The binder covers a surface of its target, a bacterial DNA polymerase beta sequence that may be a single domain, made of an arginine-rich helix, a neighbouring strand and nearby loops and helices. All outcomes and structures here come from a prediction model, and none is measured.

Target: MTEKVLDSIVQQIIGRILSVVKPTQVLLFGSAARGNMGANSDIDLLVVVPNGVHRRRTTQNIYRNMLGVGFAADIVVVTEDDIESYRNVESSVIHPALTEGRIVYAA

Starting binder: MTREEARAIIEKKLAKIEDEDIRRLIGRFLFESPYAEEEEHIEFLIRLAGDPKAMDAYIRTLAYQYALDPEDDDDDDQ

Modelled complex:
Amino acid sequence: MTEKVLDSIVQQIIGRILSVVKPTQVLLFGSAARGNMGANSDIDLLVVVPNGVHRRRTTQNIYRNMLGVGFAADIVVVTEDDIESYRNVESSVIHPALTEGRIVYAA
Amino acid sequence: MTREEARAIIEKKLAKIEDEDIRRLIGRFLFESPYAEEEEHIEFLIRLAGDPKAMDAYIRTLAYQYALDPEDDDDDDQ
């Protein structure tokens, strides 16, 4: 997968997220953020939302908008409080997103 | 596809999760939460069961969330 194709897919996903919720930021992380996109593209997004936004229901609403698009992406919804609590917990999904990720959307 | 068939497909995928506590939290959210009987939720599960790529990604993201904060799963009655 080329970087142009990756950017196009990421922008499509951001559009689908924005139809559901307004995040404070979205970070791309994992192999795509490191530039290591093989034939098995793994898109990993951390979607940071304001406190009070329900993580599980928001995730379901985003994935409802992702059904049938023909690609898979991990779209992990976390709150600003989650960022504060887990940024230094190396086993959490938040830590690699903050240390290796790049911002692909900011409010 | 029926609601029962969709549930069976999703539960088969959940059974592959090794962490028993995370498996239970996801199952409770999907099938035992206050909104599990809402038409929109049921329709989502049926569509999810028919889209294996989306189902795998969705289940994995729920697992990430529950590994982060397992105590968040029942606050939906607010």
């Amino acid at each position: 997968m080329t970087e142009k194709v990756l950017d196009s897919i990421v922008q499509q996903i951001i559009g689908r997220i924005l139809s559901v919720v307004k995040p404070t930021q979205v970070l791309l992380f994992g192999s795509a953020a490191r530039g290591n996109m093989g034939a098995n593209s793994d898109i990993d997004l951390l979607v940071v939302v304001p406190n009070g936004v329900h993580r599980r229901r928001t995730t379901q609403n985003i994935y409802r908008n992702m059904l049938g698009v023909g690609f898979a992406a991990d779209i992990v919804v976390v709150t600003e409080d989650d960022i504060e609590s887990y940024r230094n917990v190396e086993s959490s999904v938040i830590h690699p997103a903050l240390t290796e990720g790049r911002i692909v959307y900011a409010a | 596809m029926t609601r029962e068939e969709a549930r069976a497909i999703i539960e088969k995928k959940l059974a592959k999760i090794e962490d028993e506590d995370i498996r239970r939290l996801i199952g409770r959210f999907l099938f035992e939460s206050p909104y599990a009987e809402e038409e929109e939720h049921i329709e989502f599960l049926i569509r999810l069961a028919g889209d294996p790529k989306a189902m795998d990604a969705y289940i994995r993201t729920l697992a990430y969330q529950y590994a982060l904060d397992p105590e968040d799963d029942d606050d939906d009655d607010q």

The 78-residue binder meets this surface mainly with its third and fourth helices. Each mutant is built on and compared with the template, the best design so far, initially the starting binder. Substitutions are always in the binder, and target residues are identified as such.

## Mutant 1

What follows from Ala57 to Lys and Leu68 to Arg, both in the fourth helix?

Result: Predicted affinity decreases sharply. In the template, Ala57 rests on the target's Tyr63, and Leu68 against the target's Asp82, Tyr86 and Ile94. Long, charged side chains may suit these largely nonpolar spots poorly, but the mutant has no reliably modelled placement to show this.

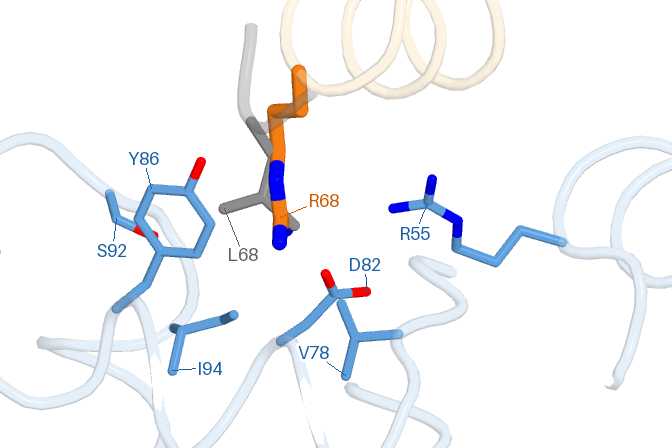
Leu68 to Arg near the target's Asp82, Tyr86 and Ile94, with the old side chain gray, the new one orange and target residues blue. Here and below, any dashes link polar atoms that lie close in one sampled model; some don't hold up in repeat predictions, and the text doesn't count them.

## Mutant 2

How does the binder fare with Arg47 to Tyr, in the third helix, and Ala57 to Met?

Result: It is a much poorer predicted binder. Tyr47 keeps arginine's contact with the target's Leu67. Met57 leaves the target's Tyr63 for its Asp42, Ala72, Ala73 and Asp74, while binder Asp51 loses a hydrogen bond to the target's Gly68 backbone. Methionine may be too large here.

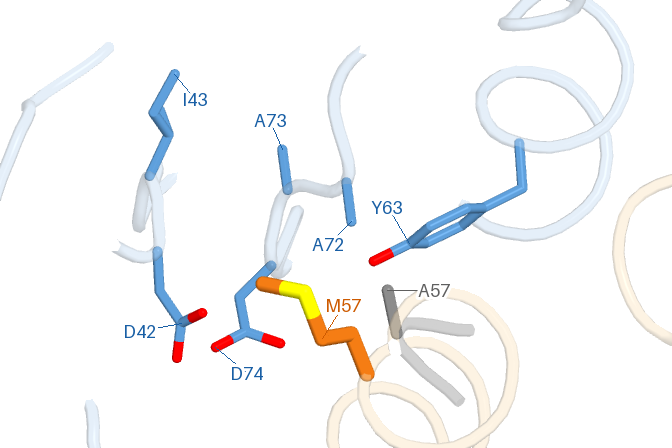
Ala57 to Met, with the target's Asp42, Tyr63, Ala72 and Asp74.

## Mutant 3

What about Glu40 to Ala, in the third helix, with Tyr58 to Asn, in the fourth?

Result: The mutant is far inferior by the score. Glu40 normally touches the target's Arg64, and Tyr58 spreads across the target's Thr59, Gln60 and Tyr63. Both replacements offer less surface, though the modelled complex is too uncertain to interpret.

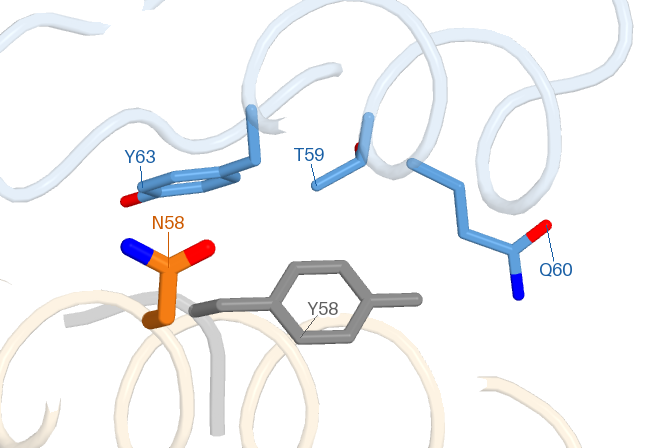
Tyr58 to Asn, with the target's Thr59, Gln60 and Tyr63.

## Mutant 4

What comes of Glu40 to Tyr and, in the fourth helix, Ala54 to Glu?

Result: Predicted affinity decreases. Tyr40 only grazes the target's Arg64. Glu54 reaches the target's Leu67 and Ala72, making more contact than alanine but placing a charge against nonpolar groups, a plausible cost. Binder Asp51 again loses its hydrogen bond.

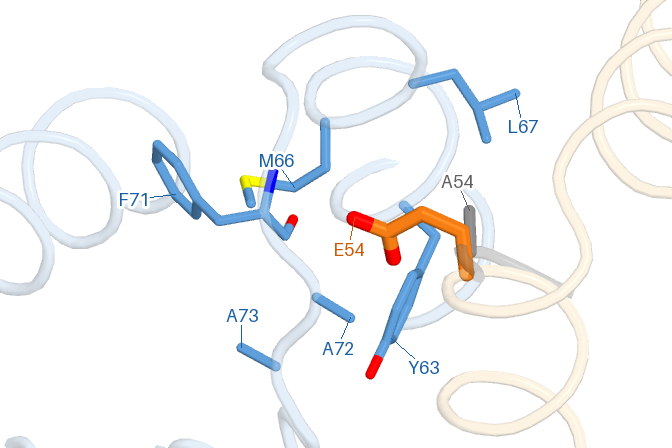
Ala54 to Glu, with the target's Tyr63, Leu67 and Ala72.

## Mutant 5

How do Tyr58 to Glu and Leu68 to Ile compare with the template?

Result: They make a much poorer predicted binder. Glu58 touches the target's Tyr63 but gives up its Thr59 and Gln60. Ile68 keeps leucine's packing on the target's Tyr86 and Ile94 and the backbone hydrogen bond to that tyrosine, losing only the target's Asp82. The missing ring is the likelier cause, though it is not tested alone.

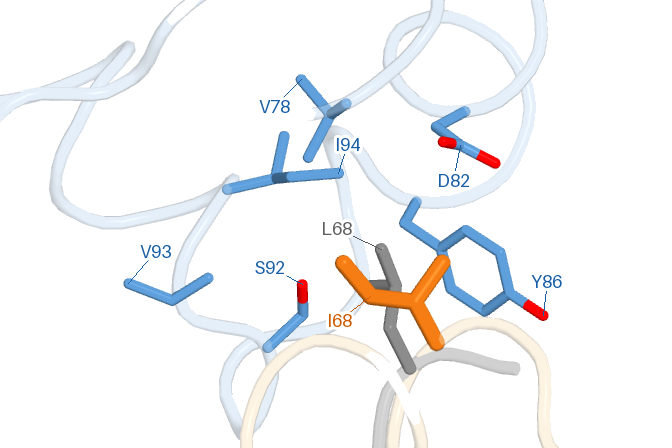
Leu68 to Ile, with the target's Asp82, Tyr86 and Ile94.

## Mutant 6

What happens with Leu48 to Lys, in the third helix, and Leu68 to Asn?

Result: Predicted affinity decreases greatly. Leu48 only brushes the target's Leu67, whereas Leu68 sits against the target's Tyr86 and Ile94. Polar replacements could weaken that packing or the binder's own fold; the model finds no dependable arrangement to settle which.

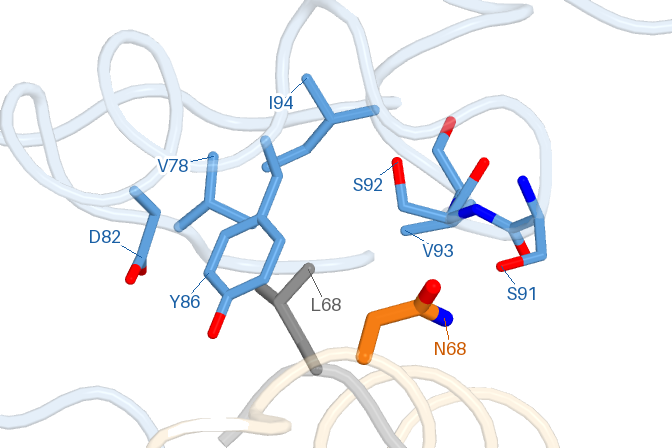
Leu68 to Asn, laid onto the template's pose, with the target's Asp82, Tyr86 and Ile94.

## Mutant 7

What is the effect of Tyr58 to Gln with two loop substitutions, Glu38 to Asp and Asp69 to Ala?

Result: This combination is far inferior by the score. Position 38 has no lasting target contact either way. Gln58 retains only the target's Tyr63, and Ala69 cannot form aspartate's salt bridge with the target's Arg55. Either loss could contribute.

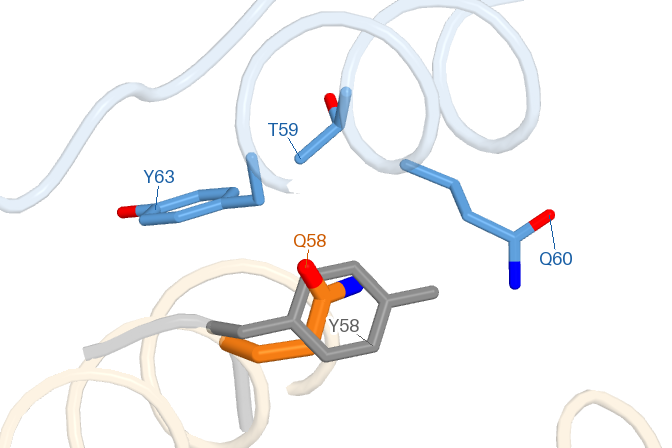
Tyr58 to Gln, with the target's Thr59, Gln60 and Tyr63.

## Mutant 8

Where do Asp51 to Met, in the loop before the fourth helix, and Tyr58 to His lead?

Result: The mutant is a far poorer predicted binder. Met51 still touches the target's Leu67 but loses the hydrogen bond to its Gly68 backbone. His58 keeps all of tyrosine's partners, so the cost may lie in the missing bond or in a smaller, more polar ring.

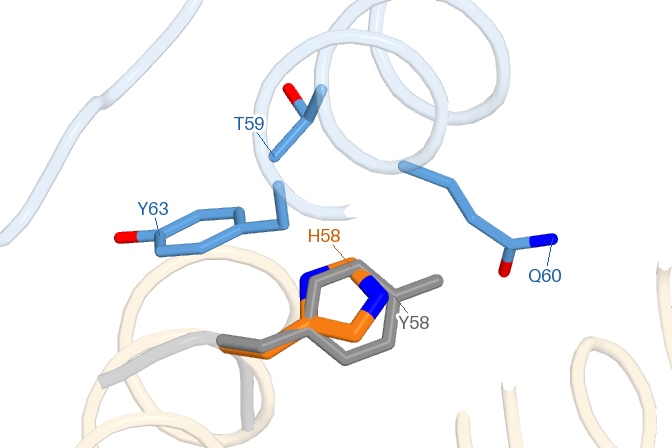
Tyr58 to His, with the target's Thr59, Gln60 and Tyr63.

## Mutant 9

What do Asp51 to Glu and Asp69 to Ser do together?

Result: Predicted affinity increases, and this mutant becomes the template. Glu51 preserves the contacts with the target's Leu67 and Gly68. Ser69 trades the salt bridge with the target's Arg55 for a hydrogen bond, and its backbone bonds to the target's Arg56. It also removes a negative charge near the target's Asp82, probably easing repulsion, although the two substitutions cannot be separated.

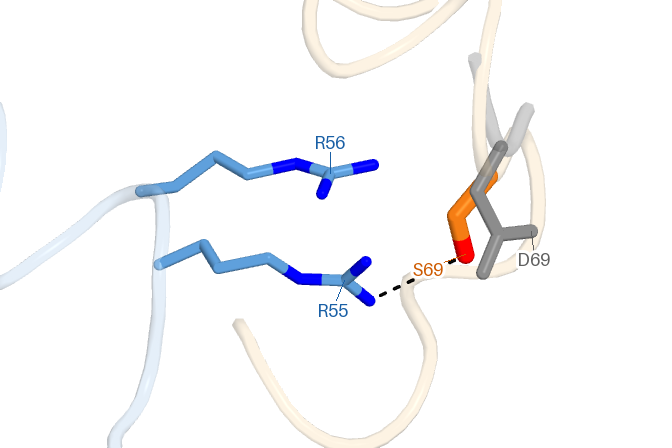
Asp69 to Ser, with the target's Arg55 and Arg56.

## Mutant 10

How does the template respond to Arg47 to Glu and, in the fourth helix, Tyr66 to Phe?

Result: The mutant is inferior by the score. Position 47 still touches the target's Leu67, and position 66 the target's Arg56. Binder Gln65 stops packing on that arginine, but the contacts otherwise explain little.

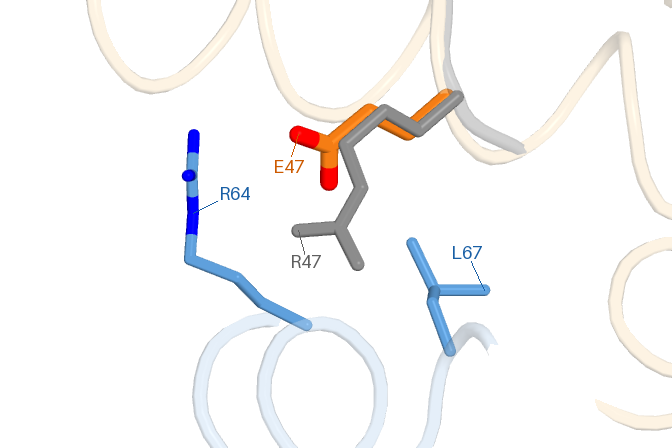
Arg47 to Glu, with the target's Arg64 and Leu67.

## Mutant 11

What about Gln65 to Val, in the fourth helix, and Glu71 to Asp, in the following loop?

Result: Predicted affinity decreases. Gln65 hydrogen-bonds to the target's Thr59 and to the backbone of its Arg55 and Val77. Valine has no polar tip and merely packs on that arginine, which likely matters more than position 71 losing its faint touch on the target's Arg56.

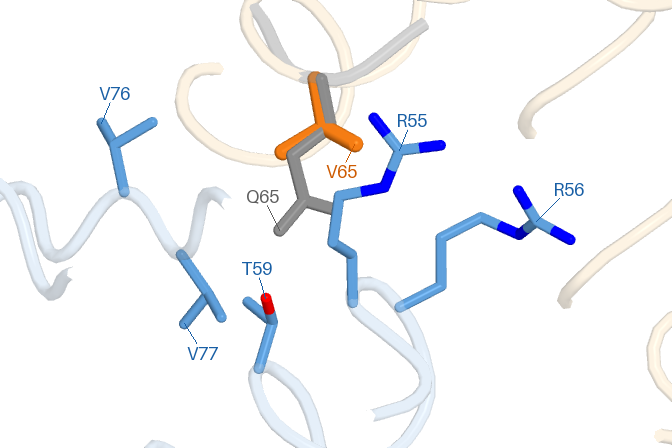
Gln65 to Val, with the target's Arg55, Thr59 and Val77.

## Mutant 12

What follows from Glu40 to Asp, Tyr58 to Glu and, at the binder's tip, Gln78 to Tyr?

Result: Predicted affinity decreases steeply. Positions 40 and 78 have little or no target contact before or after, which points toward position 58. Glutamate there again keeps only the target's Tyr63, and binder Thr61 stops packing on the target's Tyr63, Asp74 and Ile75.

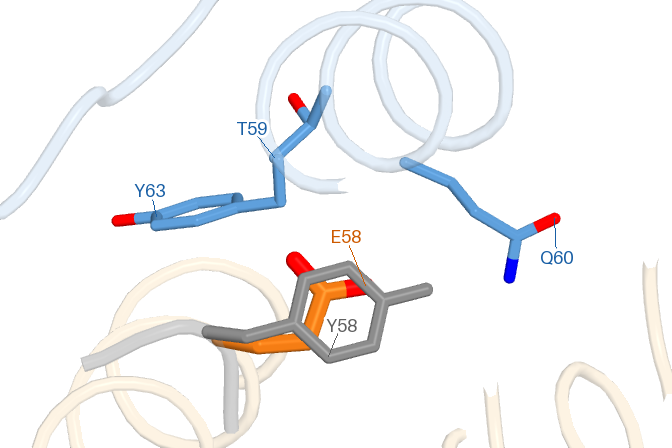
Tyr58 to Glu, with the target's Thr59, Gln60 and Tyr63.

## Mutant 13

How does Leu30 to Asp, in the second helix, combine with Tyr58 to Asn?

Result: The pair is far inferior by the score. Leu30 hardly reaches the target's Gln60, so a charge there might instead unsettle the binder's fold, while Asn58 removes the broad ring. No trustworthy complex emerges to check either idea.

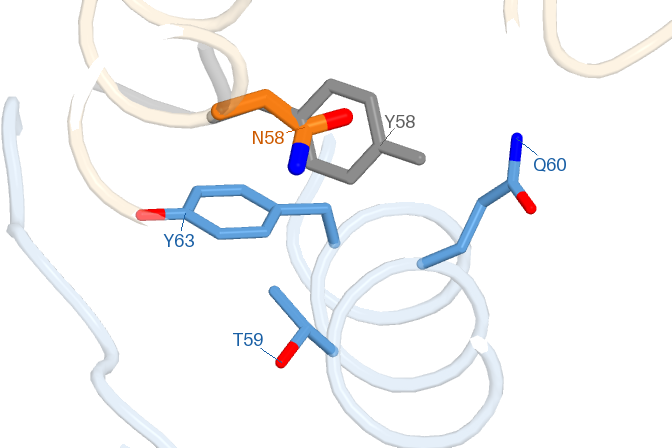
Tyr58 to Asn, with the target's Thr59, Gln60 and Tyr63.

## Mutant 14

What happens with Gln65 to Leu, Tyr66 to Trp and, in the tail, Asp75 to Ala?

Result: This is a much poorer predicted binder. Trp66 stays against the target's Arg56, and Ala75 gives up only a marginal contact with the target's His54. Leu65 packs on the same arginine but, like valine, loses glutamine's hydrogen bonds, suggesting that this site needs a polar group.

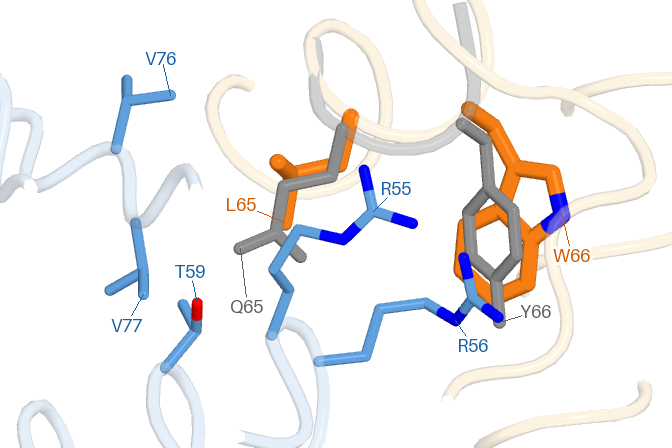
Gln65 to Leu and Tyr66 to Trp, with the target's Arg55, Arg56, Thr59 and Val77.

## Mutant 15

What comes of Ala54 to Leu, Ala57 to Ser and Gln65 to Glu, all in the fourth helix?

Result: The mutant is superior by the score and becomes the template. Leu54 packs against the target's nonpolar Tyr63, Met66 and Leu67, where alanine makes little contact. Ser57 stays on the target's Tyr63 and adds a hydrogen bond to its Asp74. Glu65 still bonds to the target's Thr59 and Val77 backbone, and gains a salt bridge with its Arg56. Each looks helpful, but none is isolated.

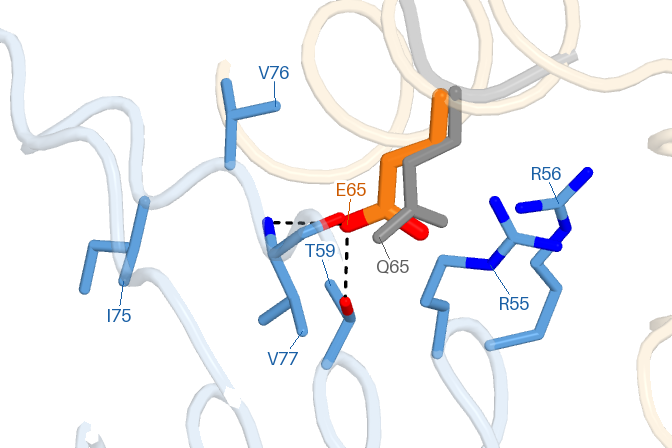
Gln65 to Glu, with the target's Arg56, Thr59 and Val77.

## Mutant 16

What is the effect of Tyr58 to Val and Glu65 to Asp?

Result: Predicted affinity decreases sharply. Val58 keeps only the target's Tyr63, losing tyrosine's contacts with the target's Thr59 and Gln60. Asp65 forms salt bridges with the target's Arg55 and Arg56 but no longer bonds to its Thr59 or Val77, perhaps because it is too short.

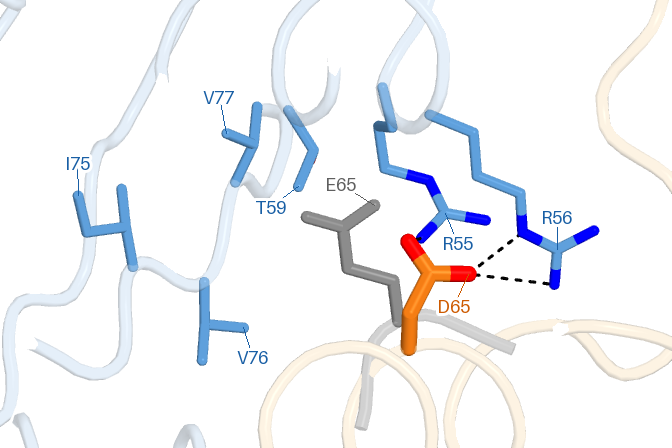
Glu65 to Asp, with the target's Arg55, Arg56, Thr59 and Val77.

## The overall best design

Mutant 15 is the best, a far better predicted binder than the start, with a confidently modelled interface. It carries Asp51 to Glu, Ala54 to Leu, Ala57 to Ser, Gln65 to Glu and Asp69 to Ser.

Final binder: MTREEARAIIEKKLAKIEDEDIRRLIGRFLFESPYAEEEEHIEFLIRLAGEPKLMDSYIRTLAYEYALSPEDDDDDDQ

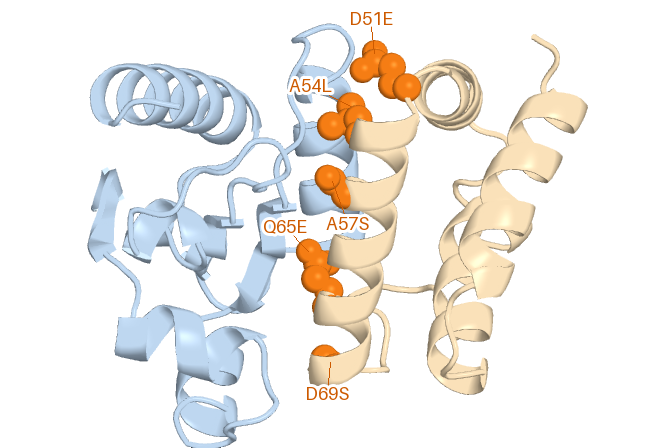
The whole final complex, with the target pale blue, the binder pale orange and side chains that differ from the start as orange spheres.

## What this target wants

Since every mutant combines substitutions, preferences at single positions are inferences. The predictions favor nonpolar packing along the target's helix: binder Phe44 and Leu54 against its Tyr63 and Leu67, and binder Tyr58 across its Thr59, Gln60 and Tyr63. Every mutant lacking Tyr58 has much lower predicted affinity. Binder Tyr64 and Leu68 cover another nonpolar patch around the target's Val76, Tyr86, Val93 and Ile94.

Around this packing, the predictions favor polar groups of suitable length. Position 65 suits glutamate or glutamine, which reach the target's Thr59 and Val77 backbone, and position 51 suits an acid that bonds to the target's Gly68 backbone. Serine fits at 57, beside the target's Asp74, and at 69, beside its Arg55. In the final model, binder Arg60 pairs with the target's Asp42 and Asp74, and the acidic tail with its Arg55 and Arg56.

The predictions argue against replacing Tyr58 or Leu68, putting a long side chain at 57 or a charge at 54, and using a nonpolar residue at 51 or a nonpolar or shortened one at 65.